A binder for this site on the bacterial large ribosomal subunit protein uL22 faces two kinds of chemistry side by side: a lysine-bearing strand with backbone groups free to hydrogen-bond, and a helix whose serine, alanine and asparagines offer little hydrophobic bulk. All structures and binding outcomes here are computed, and none has been measured in an experiment.

Target sequence: MEKAKVYAKLKYVHISAKKVKLSLDIVRGKKVLEAQRVLQFNDTKASEIVLKVLKSAIANAKNNMNLKEESLYIHETYVGQGPVRKTGRFAGRGRISPILKRSSHIVVGLSERENGTKS

Starting minibinder, 93 residues: DRDRRVFRIRLPFGFDVEVIVDDDRVRIIIYLNGRIVVDLSFPNPFPEDEDAEFEQPFYIRAGRDYDYVITVTISRDDGRVSVDARVERRRRR

Here is the predicted structure of the unmutated complex.
């Protein structure tokens, strides 16, 4: 799999991977300007989460990589199942594991698309 | 919201990372030898009132032979925000 130029990840999110996958599938391959509009219009919790992850990746591309937002597209999307917490309480010291039920890991990767390429 | 948290982390190779988090936004500033090389801001990616872990790598070219990847991790655990960062040096080729 080709590597995207910029990624953002949000892990351990309490949302089903299936719901996130639907939102990611809708925007995979789109230019980021269009993807933002689609996610905003979709009005679901999953789309809201994906939109925020997408915006963080866009900020990185613009301000770290000096890329133009108009040239960015969603090259890679990934959602994976995270751990499932079975106990209501953690007896250890210093850290609480807050995952109550299902969790998901979300990755959005962006790349640059040049003029003259088919899209 | 006025509940802003500021984290500062010193890294090898002359890097420093500053992360500013409030309910609405995250700002990440990376310094190399005192000069800003990254300064960006974006909407806070954490779902309201939920724990999660946000991670983003930053690619910084410095010098002739090496690229640096600085990975910033922001965690909310039991409502408490913490920040970690690490740097990896990669041979440029």

The binder's fifth strand pairs with the target strand, E53 with target K11 and E55 with target K9, and both glutamates form salt bridges. Binder F54 and Q56 through Y59 meet the target helix, as do V38, L40, F42 and P43 from the fourth strand. Each mutant of the binder is compared with the parent, the best design so far.

V38S+Y59W is predicted to diminish binding sharply. Binder S38 trades packing against target N64 for hydrogen bonds to N63 and N64, while W59 loses the tyrosine's backbone bond to target N64 and its contact with M65. The new polar bonds, which compete with water, may be poor compensation.

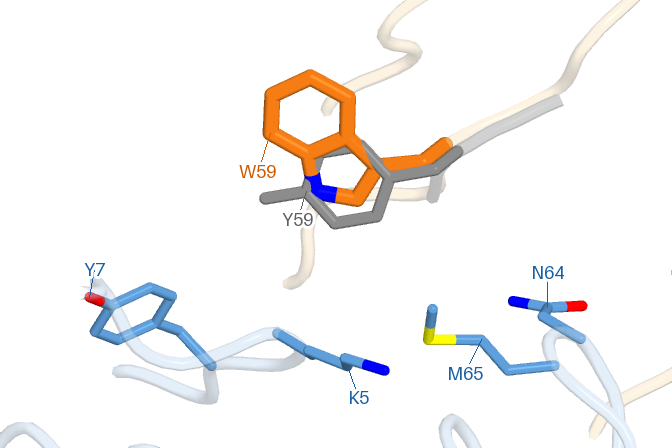
Y59W, with the old side chain in gray, the new in orange, and target K5, Y7, N64 and M65 in blue. Only one of the repeated predictions is pictured each time, with dashes for its possible hydrogen bonds; the text follows the consensus of the predictions, so the two can differ.

D51M+A52Y is expected to be a much weaker binder, with no reliable placement on the target. In the parent, A52 rests against target L10 and D51 grazes target Y12. A tyrosine may crowd the start of the paired strand, though the lost charge could also matter.

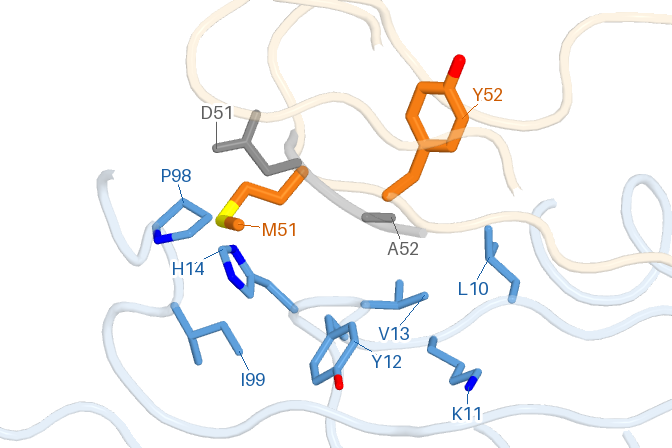
D51M+A52Y overlaid on the parent's pose, near target L10, K11, Y12, V13 and H14.

With L40H+F54E, predicted binding falls steeply, and the bound arrangement becomes uncertain. The parent's L40 covers target N60 and N63, and its F54 spans target L10 and S56. Both become polar, and stripping water from a glutamate between strand and helix is probably costly.

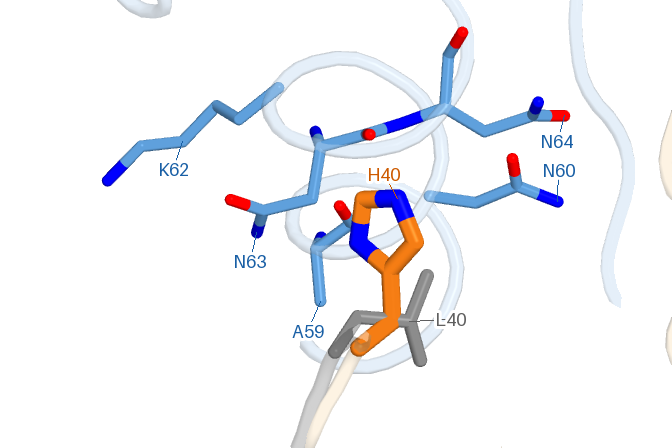
L40H superimposed on the parent's pose, beside target A59, N60, N63 and N64.

E55P+Y59F is predicted to diminish binding greatly. The binder docks differently: P55 meets target S97 and L100, and F59 has no lasting partner. Proline has neither the backbone NH for pairing with target K9 nor a charge to attract the lysines, which plausibly explains the move.

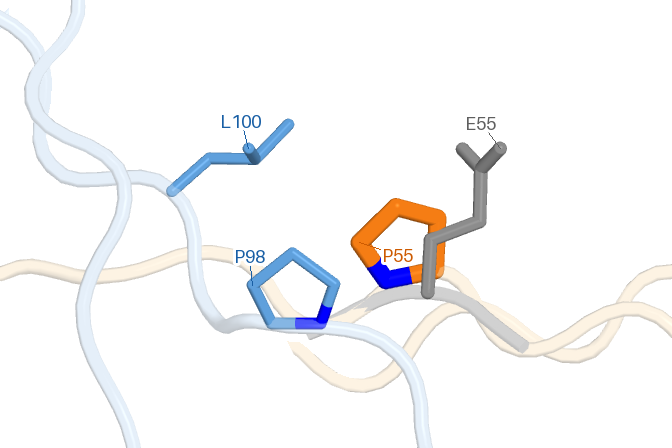
E55P near target P98 and L100, with the parent laid onto the mutant's pose.

D39N+E50D is predicted to boost binding and becomes the parent. Binder residue 50 leaves its salt bridge with target K45 to lie against target H14 and hydrogen-bond to it, while residue 39 still only brushes target N63. Binder F54 and P57 gain contacts with target A8 and Y7, and P47 leaves target I49. The shorter acid may seat the binder better along the strand, but neither mutation is tested alone.

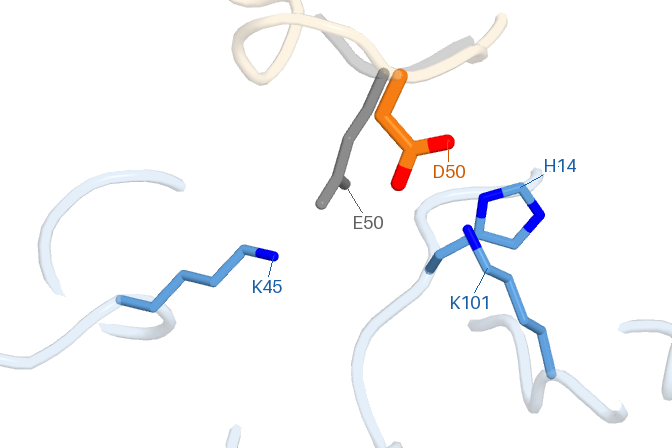
E50D with target H14, K45 and K101.

E53N+Q56M gives a much weaker binder in the prediction. N53 keeps its backbone pairing with target K11 but loses the salt bridge. M56 gives up glutamine's hydrogen bond to the target S56 backbone and its contact with A8, and binder V38 and F58 slip off target N64. Any of these losses could contribute.

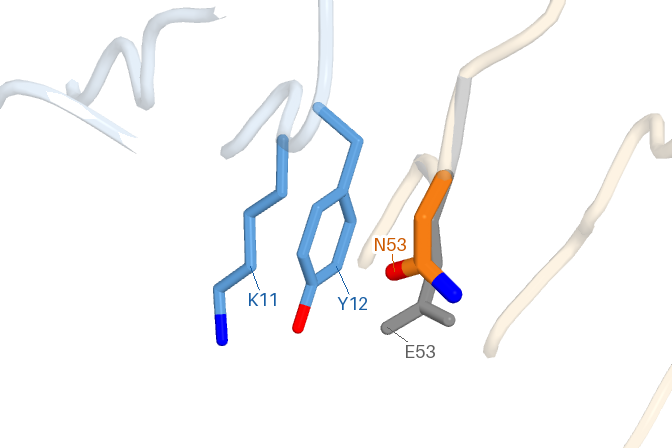
E53N beside target K11 and Y12.

F46L+E53N+Q56M is also expected to bind far more weakly, and no dependable complex emerges. The parent's F46 has no consistent target contact, so the simplest reading is that changing it fails to offset the other two mutations.

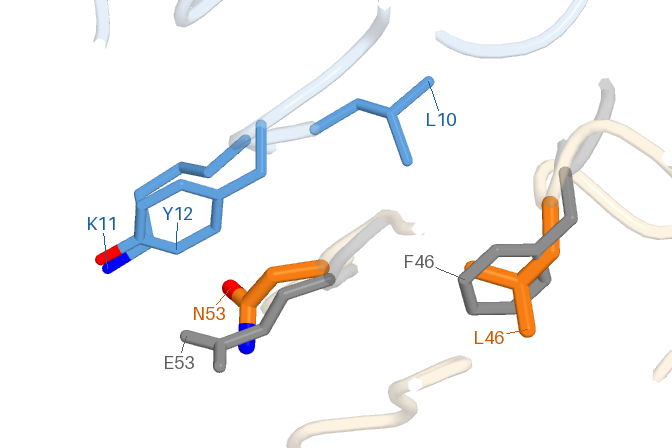
E53N and F46L placed on the parent's pose, with target L10, K11 and Y12.

E53R+F58I+Y59R diminishes predicted binding. The backbone bonds at binder positions 53 and 59 survive, but R53 loses the salt bridge to target K11, I58 only skims target N60 and N64, and R59 leaves target M65. Binder E55 also loses its bridge to target K9. Added positive charge probably suits this lysine-bearing strand poorly.

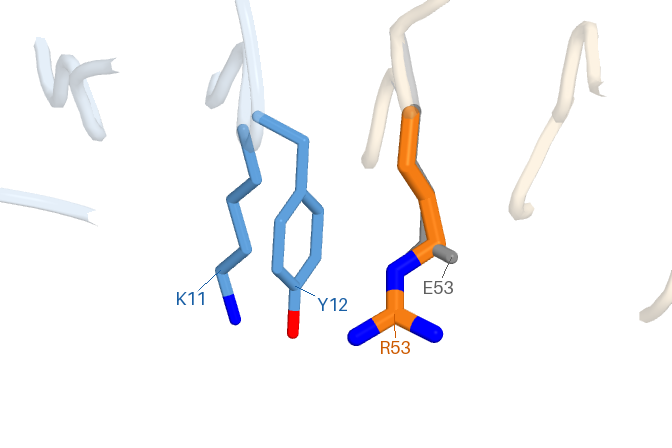
E53R next to target K11 and Y12.

For D50E+Q56M+R93Q, the expectation is a far weaker binder, with no trustworthy docking. The mutations alter the parent's contacts with target H14 and S56, while R93 has no regular partner. The starting design docks well with E50, so that reversal alone does not readily explain so large a drop.

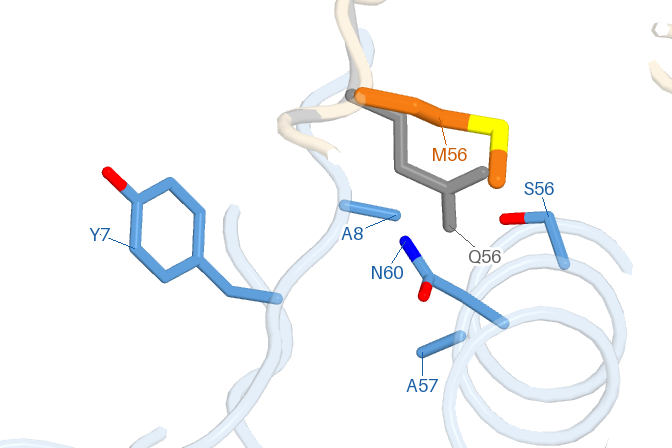
Q56M overlaid on the parent's pose, among target Y7, A8, S56, A57 and N60.

L40A+F54Y+Q56F is predicted to diminish binding severely, leaving the binder's position unresolved. Alanine removes most of the side chain covering target N60 and N63, while the other mutations add bulk near target A8 and S56. A gap in one place and crowding in another are both plausible.

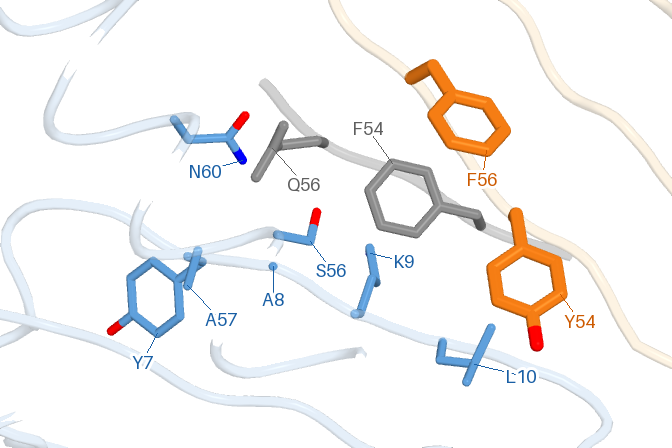
F54Y and Q56F with target A8, L10, S56 and N60.

E53N+D77R is expected to be a much weaker binder, again without a convincing complex. Binder D77 has no stable target contact, whereas E53 forms a salt bridge with target K11. Suspicion falls on the recurring E53N, although both mutations make the binder less negative.

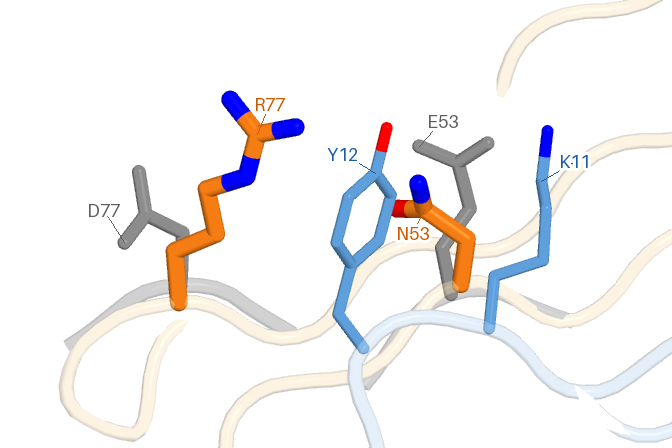
E53N+D77R set onto the parent's pose, with target K11 and Y12.

Q56M+F58L+Y59F boosts predicted binding, and all three mutations are carried forward. M56 lies against target S56 and N60, and F59 keeps the backbone bond to target N64 and the packing with M65, so neither contact needs the tyrosine hydroxyl. Binder E55 gains a salt bridge to target K11. Yet L58 hardly reaches the helix, and V38 and L40 lose contact with target N64 and N60 respectively, so the contacts explain the gain only partly. Q56M, seen earlier in losing combinations, is evidently acceptable in this one.

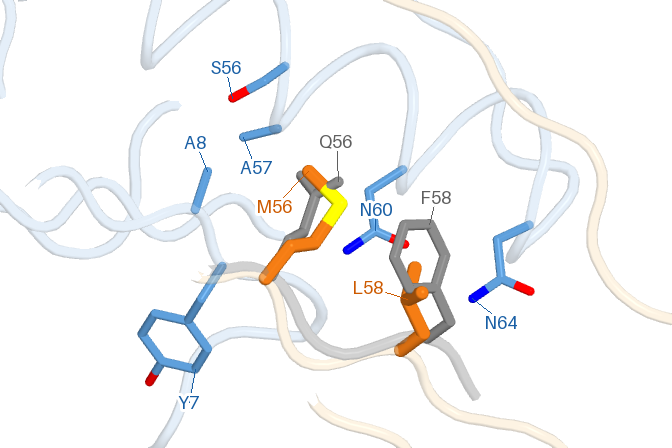
Q56M and F58L near target Y7, A8, S56, N60 and N64.

F46L+V69I is expected to be a stronger binder and takes over as the parent. Binder residue 46 shifts its glancing contact from target K52 to L10, and residue 69 still has no steady partner. Binder L40 regains target N60, while A52 and F54 lose target L10. The benefit may come from repacking within the binder, since the contacts offer no clear cause.

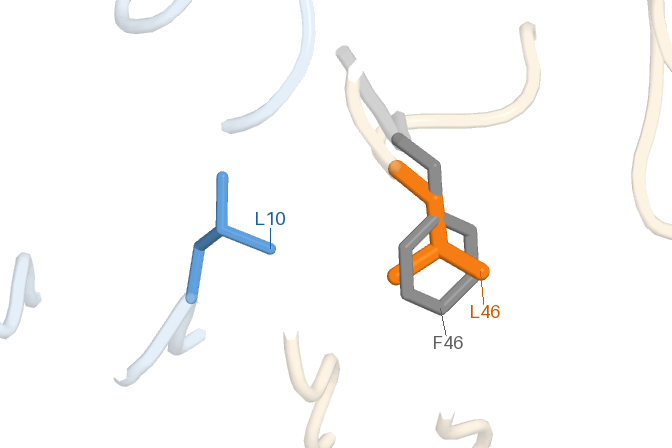
F46L beside target L10.

E55Y+F59L is predicted to diminish binding. Y55 preserves the strand pairing and lies against target K9 and K11, but cannot form glutamate's salt bridges with them. Because L59 retains the contacts with target N64 and M65, the missing charge is the likelier cause.

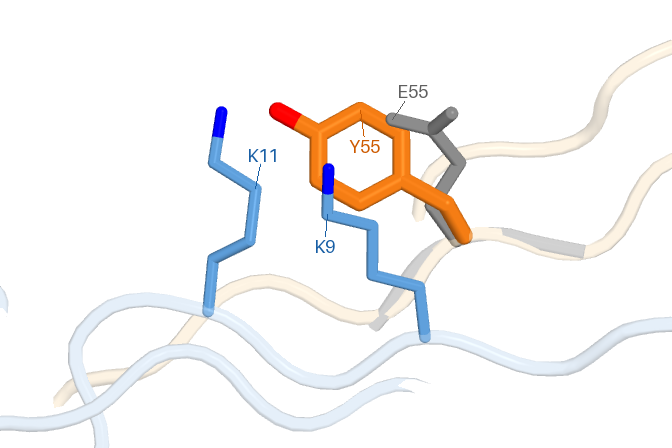
E55Y with target K9 and K11.

A far weaker binder is expected from A52V+E55A, which cannot be placed with confidence. The parent's A52 now sits against target V13, where a branched valine may fit badly. Alanine at binder position 55 removes both the charge and most of the side chain that lies along target K9.

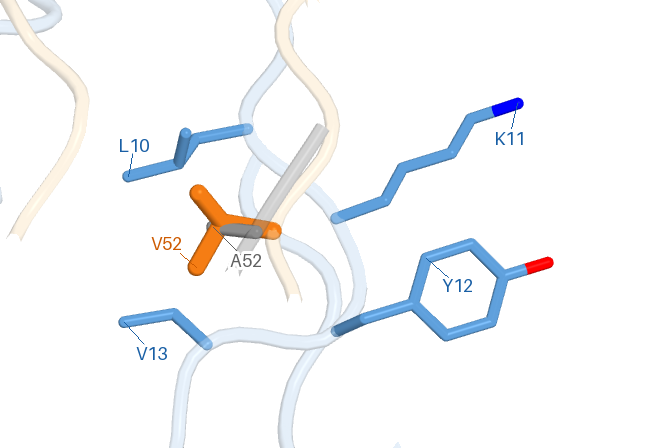
A52V superimposed on the parent's pose, near target L10, K11, Y12 and V13.

D51F+E55R greatly diminishes predicted binding and yields no well-defined complex. The parent's D51 only grazes target Y12, V13 and H14, but E55 pairs with the charges of target K9 and K11. Arginine there would presumably turn attraction into repulsion.

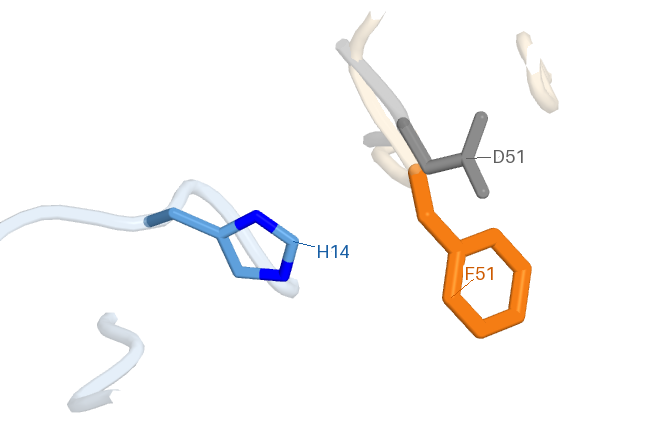
D51F laid onto the parent's pose, beside target H14.

F42Q+F59Q is expected to be a weaker binder. Q42 gains a hydrogen bond to target S56 but loses the ring's contact with target A59, while Q59 keeps its contacts with target N64 and M65. Binder L40, P43 and F54 lose target N60, K55 and A8 respectively, suggesting that the new bond does not repay the looser packing.

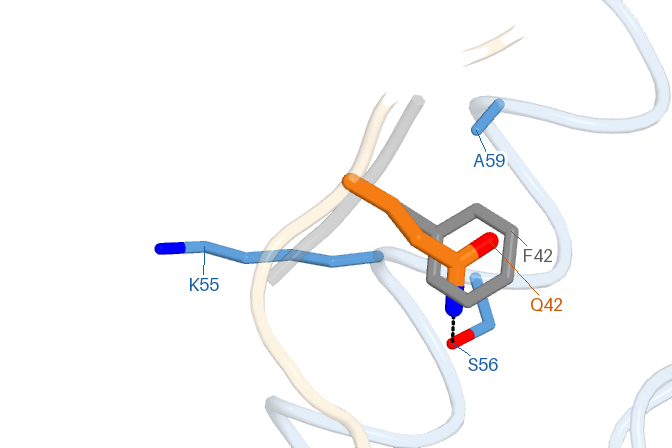
F42Q against target K55, S56 and A59.

D50Y+E53A+F54V is predicted to diminish binding by a wide margin. Y50 still touches target H14 but loses the hydrogen bond, and V54 meets target L10 in place of A8 and S56. A53 keeps its backbone bond to target K11 and its contact with Y12. Strand pairing there appears insufficient when two acids and a large ring are removed together.

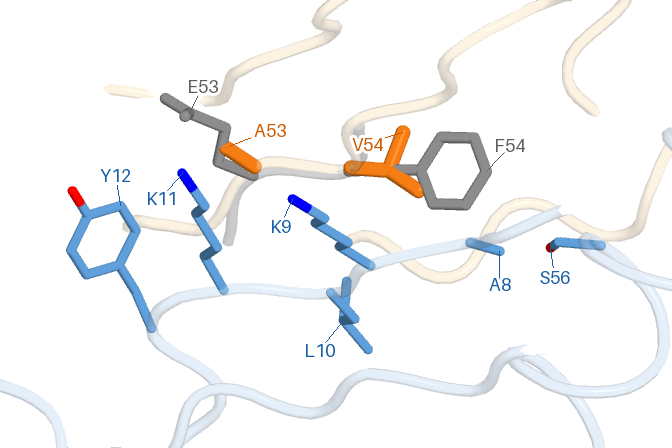
E53A and F54V with target A8, L10, K11, Y12 and S56.

With D51I+M56V+F59L, the expected result is a much weaker binder. I51 remains peripheral, V56 loses methionine's packing against target S56 and N60, and L59 scarcely reaches target N64 and M65. Since L59 holds those contacts in E55Y+F59L, the short, branched valine may be what loosens this end of the strand.

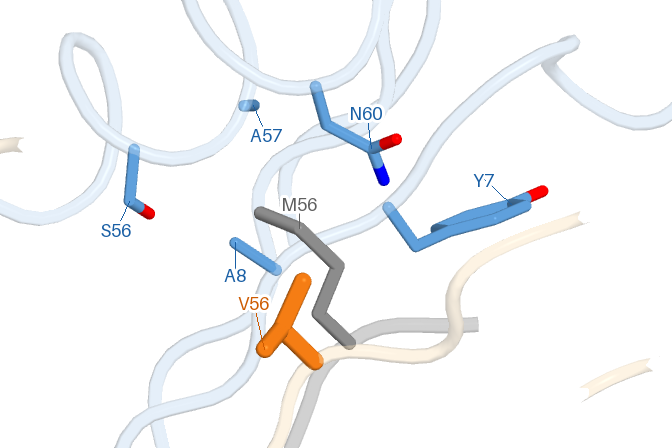
M56V among target Y7, A8, S56, A57 and N60.

The best design overall carries D39N+F46L+E50D+Q56M+F58L+Y59F+V69I. It is predicted to bind far more strongly than the starting design, through a confidently modelled interface.

Final sequence: DRDRRVFRIRLPFGFDVEVIVDDDRVRIIIYLNGRIVVNLSFPNPLPEDDDAEFEMPLFIRAGRDYDYIITVTISRDDGRVSVDARVERRRRR

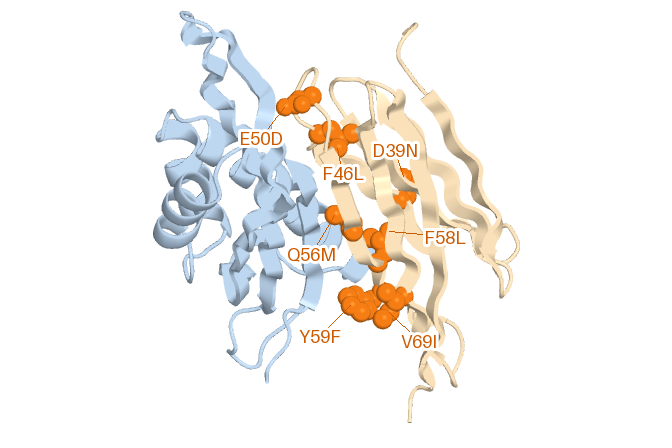
The final complex, with the target pale blue, the binder pale orange, and side chains that differ from the start as orange spheres.

Along the target strand, the predictions favor backbone pairing supported by acidic side chains. Binder E55 pairs with target K9 and forms salt bridges to K9 and K11, E53 pairs with target K11 and rests on Y12, and D50 hydrogen-bonds to target H14. A small A52 fits beside target V13.

Over the target helix, they favor substantial nonpolar side chains despite the polar surface: binder L40 on target N60 and N63, F42 on target S56 and A59, F54 between target A8 and S56, M56 on target S56 and N60, and F59 on target M65. The backbones of binder P57 and F59 supply hydrogen bonds to target N60 and N64, while P43 and P45 lean on target K55 and K52.

Every mutant combines mutations, so preferences at single positions remain inferences. With that caution, the predictions argue against removing or reversing the charge at binder positions 53 and 55, putting proline at 55, making 51 hydrophobic, enlarging 52, shortening 56, or placing small or polar side chains at 40, 42 and 54.